# Editing a nanobody against EscU

The nanobody in this study covered a patch of EscU, a type III secretion protein from Escherichia coli, where an exposed loop lies beside a helical face bearing both nonpolar and charged side chains.

Target sequence: GSHMASMSKDEVKREAKDTDGNPEIKGERRRLHSEIQSGSLANNIKKSTVIVKAPTHIAICLYYKLGETPLPLVIETGKDAKALQIIKLAELYDIPVIEDIPLARSLYKNIHKGQYITEDFFEPVAQLIRIAIDLDY

Starting nanobody: EVQLVESGGGQVETGGSLRLSCQASGSLFRRLAVAWFRQRPGKEREFVATINSKGDKTTYGSSVKGRFTISRDNAKSTVYLQMNSLKPEDTAVYYCYAGTLFSPSWGQGTQVTVSS

Backbone model:
Amino acid sequence: GSHMASMSKDEVKREAKDTDGNPEIKGERRRLHSEIQSGSLANNIKKSTVIVKAPTHIAICLYYKLGETPLPLVIETGKDAKALQIIKLAELYDIPVIEDIPLARSLYKNIHKGQYITEDFFEPVAQLIRIAIDLDY
Amino acid sequence: EVQLVESGGGQVETGGSLRLSCQASGSLFRRLAVAWFRQRPGKEREFVATINSKGDKTTYGSSVKGRFTISRDNAKSTVYLQMNSLKPEDTAVYYCYAGTLFSPSWGQGTQVTVSS
């Protein structure tokens, strides 16, 4: 088997700058802080197969494991400050982060945390996961 | 590669029960999670239930939780959906789904009709 470490992850842009200059949102920051303290966000990111992002403000974490999920599962979503934290955690755990603006936006709008992707997303998410697998090799 | 055949559908009155079976062929079945979906008249296909490869983790759609039970028998390469307390809104074609995202496999579906 292959290991999760991948040289190509270091070349993928992992930083979103879209929300750094926005006004501080106290409620969003408190919610994000609570998720980090509980460890739930970090655990979900650590087990993610791939993260798709829109570079300004969205991150979607997909989990797909043969034998455990029949389809990719959206295990975490984030916007603005949370999206930045997701990407930082993805870098920490060497999780592939791939930019696809239309896909990230459409997933964010249509698939909620804890749900499997729907049929409209099968092909584009399959392509995303294929890219992520190739990056690990 | 997995090939899937559903059976056990039919017509039943409100409050009744049915058990659907999804018979699989292929050596990978025991390594795959399996899901049931359904397509109600005029609606998109919707998630019903899933079971992991070992059979020790299950997840249900909110509209069926408590009434439906998914199970599997890996020695017989079969997944079951026990449907109790059926309602007219459960009328649908039920599909089992397995395979990988790169090689998805759907059964042909089995019709369940729940009369008032």
């Amino acid at each position: 088997g292959s290991h999760m470490a991948s040289m190509s992850k270091d070349e993928v842009k992992r930083e979103a700058k879209d929300t750094d200059g926005n006004p501080e949102i106290k409620g969003e920051r408190r919610r994000l802080h609570s998720e980090i303290q509980s460890g739930s966000l970090a655990n979900n990111i650590k087990k993610s197969t791939v993260i798709v992002k829109a570079p300004t403000h969205i991150a979607i974490c997909l989990y797909y494991k043969l034998g455990e999920t029949p389809l990719p599962l959206v295990i975490e979503t984030g916007k603005d400050a949370k999206a930045l934290q997701i990407i930082k955690l993805a870098e920490l755990y060497d999780i592939p982060v791939i930019e696809d603006i239309p896909l990230a936006r459409s997933l964010y709008k249509n698939i909620h945390k804890g749900q499997y992707i729907t049929e409209d997303f099968f092909e584009p998410v399959a392509q995303l996961i294929r890219i992520a697998i190739d990056l690990d090799y | 590669e997995v090939q899937l055949v559903e059976s056990g559908g039919g017509q039943v009155e409100t409050g009744g029960s049915l058990r659907l079976s999804c018979q699989a062929s292929g050596s990978l079945f025991r390594r795959l999670a399996v899901a049931w979906f359904r397509q109600r008249p005029g609606k998109e296909r919707e998630f019903v239930a899933t079971i992991n490869s070992k059979g020790d983790k299950t997840t249900y759609g909110s509209s069926v939780k408590g009434r439906f039970t998914i199970s599997r028998d890996n020695a017989k390469s079969t997944v079951y959906l026990q449907m109790n307390s059926l309602k007219p809104e459960d009328t649908a074609v039920y599909y089992c789904y397995a395979g990988t995202l790169f090689s998805p496999s759907w059964g042909q579906g089995t019709q369940v009709t729940v009369s008032s």

All structures and binding outcomes here came from computation, and none was measured. Numbering runs sequentially along each chain, without an antibody numbering scheme.

At the start, the binder's CDR1 and CDR2 lay along target loop residues L66 to P70. Its CDR3 reached target Y64 and the helix from F122 to R130, while its framework met target L71, Y116, E119 and F122. Each design edited the parent, meaning the best binder so far.

Design 1. P104W replaced a CDR3 proline that had no stable contact with the target. The predicted consequence for complex formation was a gain, and this design became the parent. The tryptophan rested against target F122, as binder Y97 now did too, although binder L101 lost its backbone hydrogen bond to target Y64. A large ring probably covered nonpolar surface that proline could not reach.

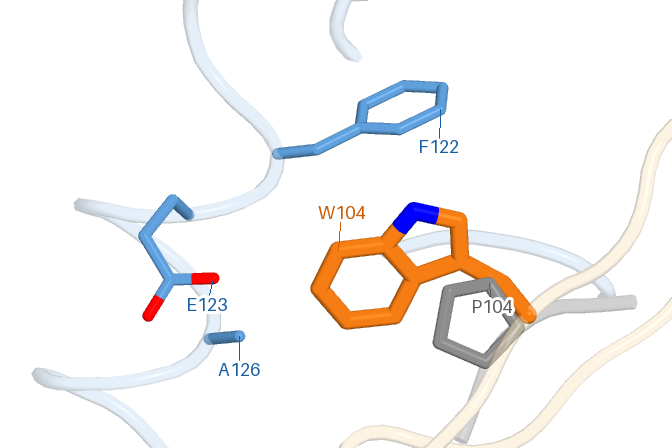
P104W with target F122, E123 and A126; in the close-ups the old side chain is gray, the new one orange and the target's residues blue. Dashes in these pictures mark polar contacts in a single prediction; some don't hold up in repeat predictions, and the text doesn't count them.

Design 2. T100D changed a CDR3 threonine that lay against target L66. Computed against the parent, the edit was positive for binding and was carried forward. The aspartate only grazed target Y64 and L66, while binder W104 gained contact with target A126. The aspartate's own contacts do not explain the benefit; it may have acted through the shape of CDR3.

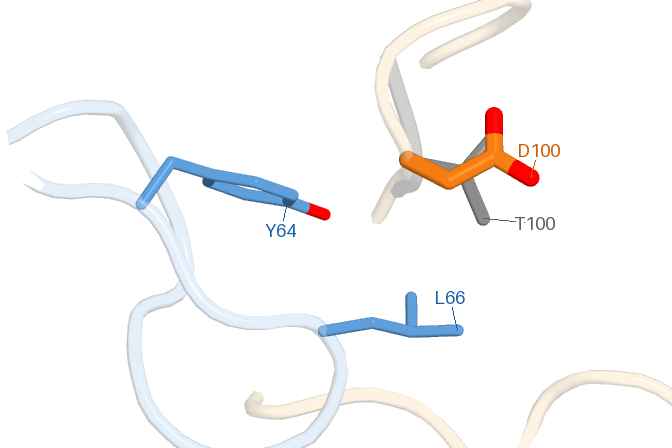
T100D with target Y64 and L66.

Design 3. Y97I replaced a CDR3 tyrosine touching target P70, L71 and F122. Following this edit, the binder was predicted to bind more weakly, so the parent stayed. Isoleucine kept L71 and F122 but lost P70, suggesting that the ring's reach was useful in this parent.

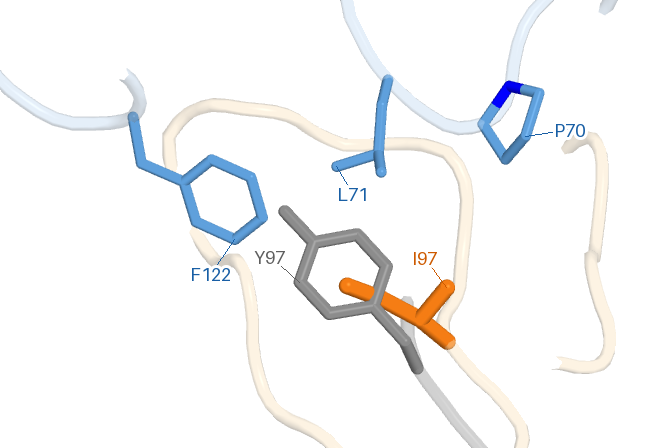
Y97I with target P70, L71 and F122.

Design 4. R31L+F102V+W104P altered CDR1 and CDR3. Binder R31 had a backbone hydrogen bond with target G67, F102 touched target R130, and W104 lay across target F122, E123 and A126. The modelled effect on complex formation was a large loss. L31 merely brushed G67, and neither V102 nor P104 held a contact. Undoing the tryptophan of design 1 probably contributed, though the edits cannot be separated here.

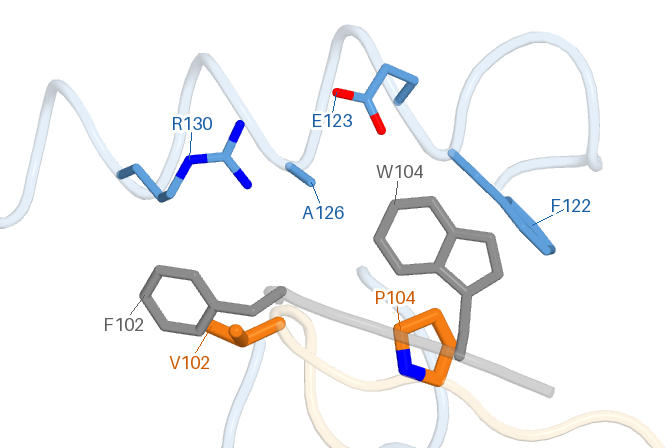
W104P and F102V with target F122, E123, A126 and R130.

Design 5. L101P changed a CDR3 leucine that nestled against target Y64, A126, I129 and R130, with a backbone hydrogen bond to R130. Compared with the parent, the computed outcome was strongly negative for binding. Of those partners, proline kept only Y64. Leucine seems suited to spanning the nonpolar gap between the target's loop and helix, whereas proline is shorter and constrains the backbone.

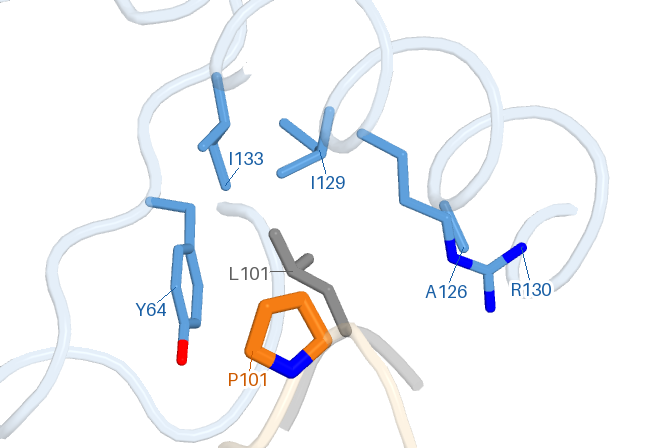
L101P with target Y64, A126, I129, R130 and I133.

Design 6. F102E put an acid in place of the CDR3 phenylalanine that leaned on target R130. After the edit, the binder was expected to bind about as strongly as before, and the parent was retained. Glutamate made only glancing contact with R130 and formed no salt bridge. The ring apparently contributed little, and a nearby opposite charge did not guarantee an ion pair.

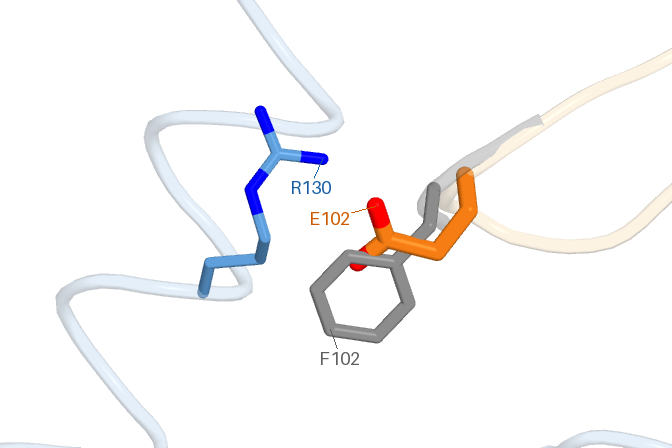
F102E with target R130.

Design 7. A33G+F102L+W104F shrank three side chains. Binder A33 in CDR1 had sat against target E68, T69 and P70, F102 against R130, and W104 against F122, E123 and A126. The predicted result for complex formation was a large loss. F104 kept the tryptophan's partners, but G33 and L102 hardly reached the target, and binder E44 came near the like-charged target D120. Losing alanine's snug methyl group is a plausible cause, though it was never tested alone.

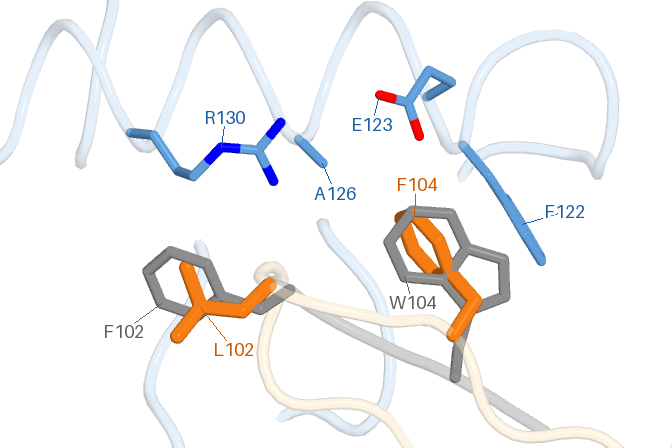
W104F and F102L with target F122, E123, A126 and R130.

Design 8. K54E reversed the charge of a CDR2 residue with no lasting target contact. Set against the parent, the computed outcome was flat for binding, and the edit was dropped. Glutamate also stayed clear of the target, and binder N52 lost touch with target E68. Position 54 was probably too remote for its charge to matter.

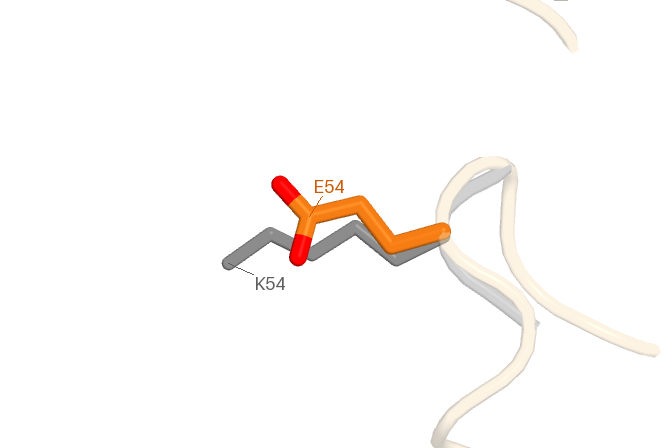
K54E, with no target residue close enough to be drawn.

Design 9. Y97F+G99T+L101A reworked CDR3. Binder Y97 had touched target P70, L71 and F122, G99 had skimmed Y64 and P70, and L101 had joined Y64 to the helix. With these edits, the binder was predicted to bind much more weakly. T99 gained a backbone hydrogen bond to Y64, but F97 lost P70, A101 lost A126 and R130, and binder A33 and A35 gave up contacts with the target loop. The result fits a need for bulk at 101, as in design 5, without isolating it.

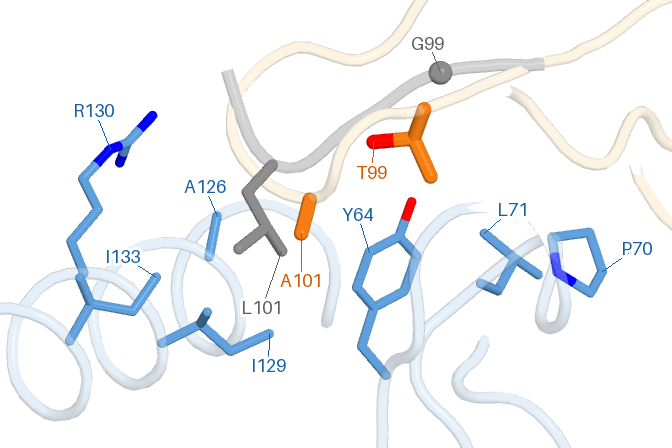
L101A and G99T with target Y64, P70, L71, A126, I129, R130 and I133.

Design 10. S53Q lengthened a CDR2 serine that lay against target G67 and hydrogen-bonded to it through both backbone and side chain. In the model, this made no real difference to complex formation, and the parent stood. Glutamine preserved the backbone bond and lost the other, while binder N52 gained a hydrogen bond to target E68. The serine hydroxyl therefore appeared dispensable.

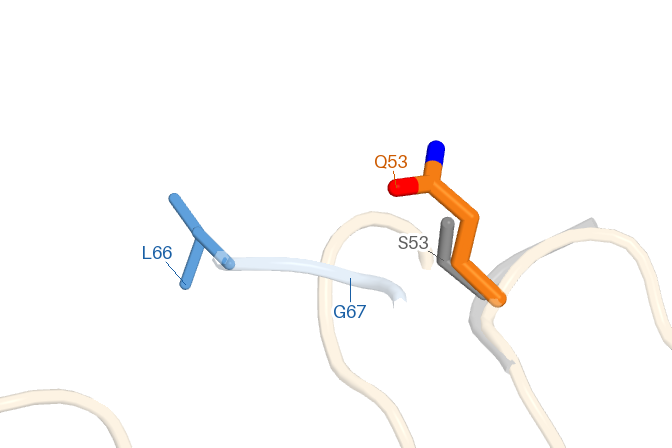
S53Q with target L66 and G67.

Design 11. L32F enlarged a CDR1 leucine that only brushed target L66 and G67. Relative to the parent, the computed outcome was negative for binding. Phenylalanine settled against L66, but binder W104 lost contact with target E123. The added bulk may have shifted the binder, offsetting any local benefit.

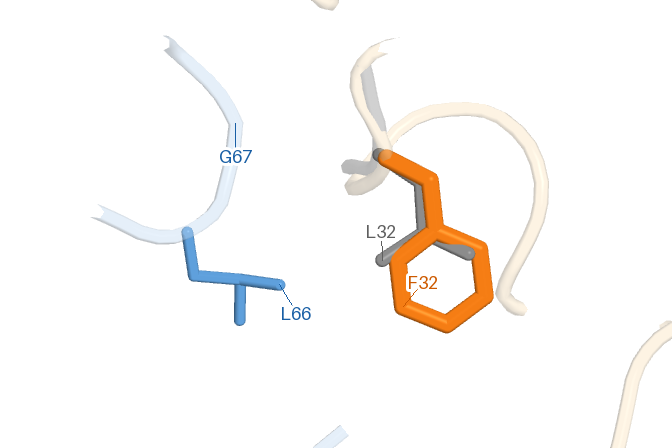
L32F with target L66 and G67, the old binder laid onto the new pose.

Design 12. W104L replaced the tryptophan covering target F122, E123 and A126. Following the edit, predicted binding was weaker. Leucine found no stable contact, and binder L101 lost its backbone hydrogen bond to target R130. Together with design 1, this suggests that position 104 needed a broad side chain to reach the helix, and that being nonpolar was not enough.

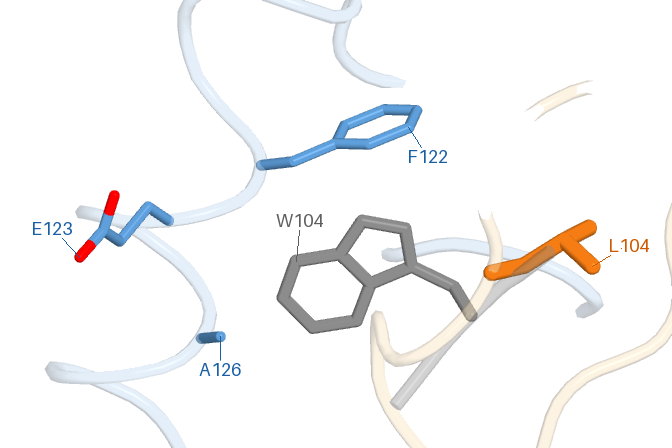
W104L with target F122, E123 and A126.

Design 13. R31I+S53N+W104P changed binder R31 and S53, both hydrogen-bonded to target G67, along with the tryptophan on the target helix. The predicted consequence for complex formation was a loss. N53 kept its backbone bond, I31 did not, and P104 made no lasting contact. Binder L101 also let go of target R130. The missing tryptophan is again a likely contributor, though it was not the only change.

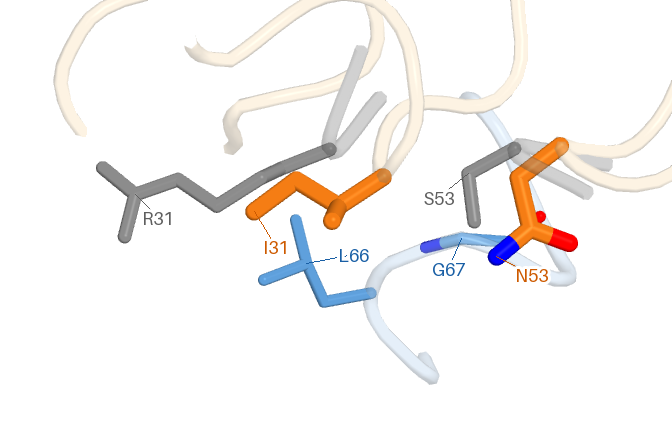
S53N and R31I with target L66 and G67.

Design 14. R31L+Y97I+F102E changed the arginine bonded to target G67, the tyrosine on target P70, L71 and F122, and the phenylalanine on target R130. Computed against the parent, the combination was positive for binding and became the new parent. I97 retained L71 and F122, while L31 and E102 only skirted the target. Binder A33, F37 and W104 gained contacts with target G67, Y116 and Y64 respectively, although binder R45 lost its salt bridge to target E119. Alone, Y97I had been unfavorable and F102E neutral, and R31L was never isolated. The edits may have reseated the binder together, so none can take the credit.

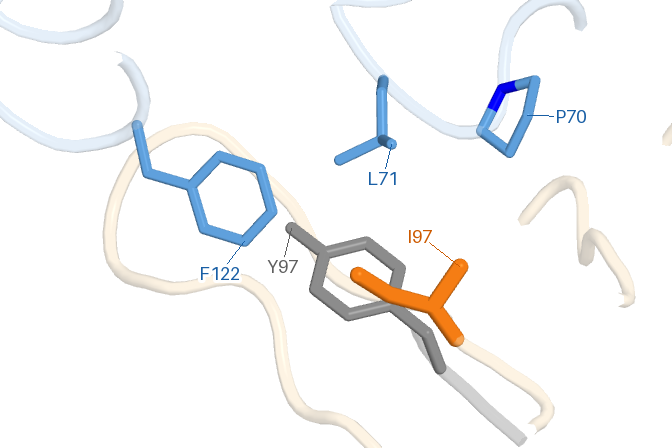
Y97I with target P70, L71 and F122.

Design 15. L32T+N52K+K54E altered binder L32, which grazed target L66 and G67, N52, which touched target E68, and K54, which had no stable partner. After these edits, the binder was expected to bind about as well as the parent, which was kept. Each new residue had much the same contacts as the old, suggesting a tolerant edge of the interface.

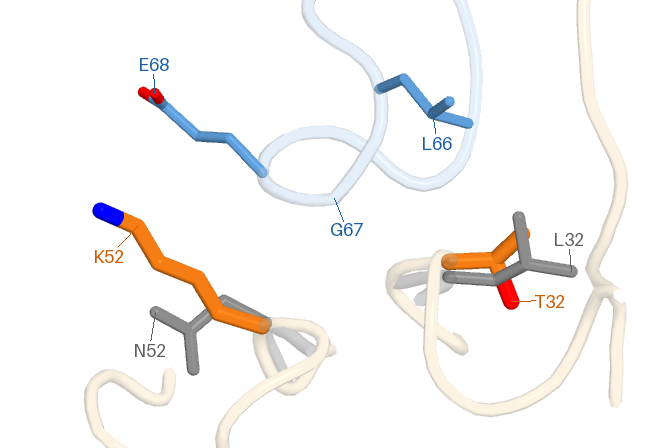
N52K and L32T with target L66, G67 and E68.

Design 16. N52K alone placed a positive charge where the CDR2 asparagine met target E68. The modelled effect on complex formation was negligible, and the edit was not kept. Lysine lay against E68 without forming a salt bridge, perhaps because water competed for both charges.

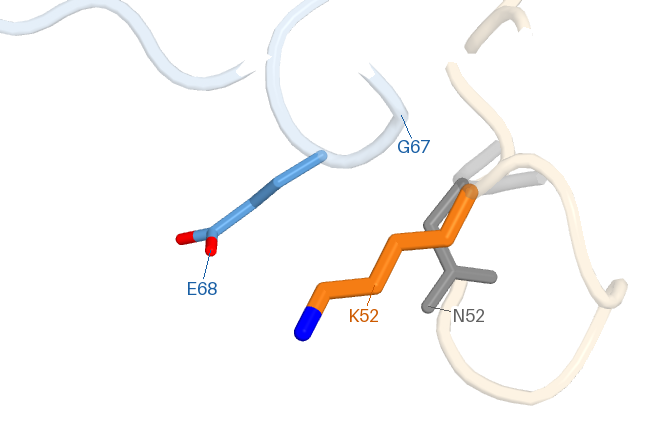
N52K with target G67 and E68.

Design 17. V34I enlarged a CDR1 valine in faint contact with target P70. Against the parent, the computed outcome was flat for binding, and the parent remained. Isoleucine touched P70 just as lightly, so the extra carbon apparently added little to the interface.

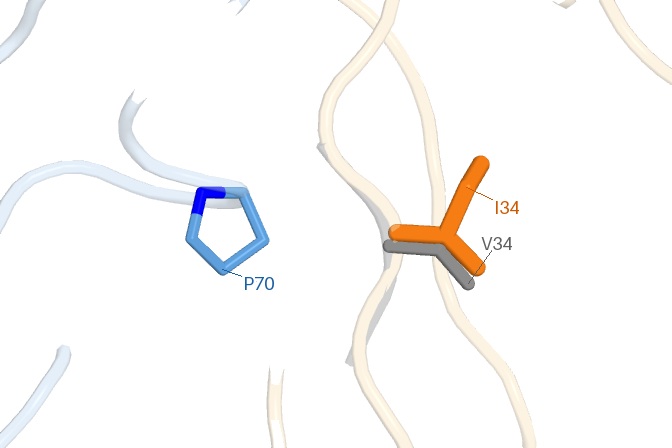
V34I with target P70.

The best binder overall was design 14, carrying R31L+Y97I+T100D+F102E+P104W. It was predicted to bind far better than the starting nanobody, with a confidently modelled interface.

Final nanobody: EVQLVESGGGQVETGGSLRLSCQASGSLFRLLAVAWFRQRPGKEREFVATINSKGDKTTYGSSVKGRFTISRDNAKSTVYLQMNSLKPEDTAVYYCIAGDLESWSWGQGTQVTVSS

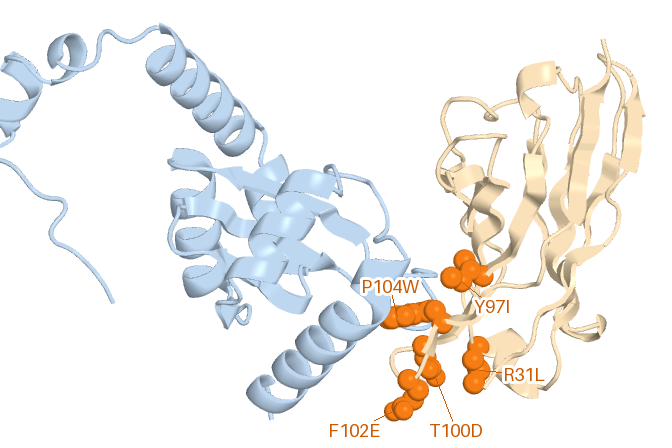
The final complex, with the target pale blue, the binder pale orange and the side chains that differ from the start as orange spheres.

Against this target, the predictions favor nonpolar CDR3 side chains that bridge the loop and the helix. Tryptophan at binder position 104 finally covered target Y64, L71, P72, F122 and A126 and hydrogen-bonded to the backbone of P70. Leucine at 101 met target Y64, A126 and I129, with a backbone bond to R130. Position 97 supplied nonpolar contact with target L71 and F122, with isoleucine favored only alongside other edits. Aspartate was preferred to threonine at 100, for unclear reasons.

Around that core, the favored design kept small alanines at 33 and 35 against the target loop, the backbone of 53 paired with target G67, and framework F37 and F47 against target Y116. The predictions argue against proline or leucine at 104, proline at 101 and phenylalanine at 32, and less certainly against glycine at 33 or alanine at 101. Charges introduced at 52, 54 or 102 brought no predicted benefit on their own.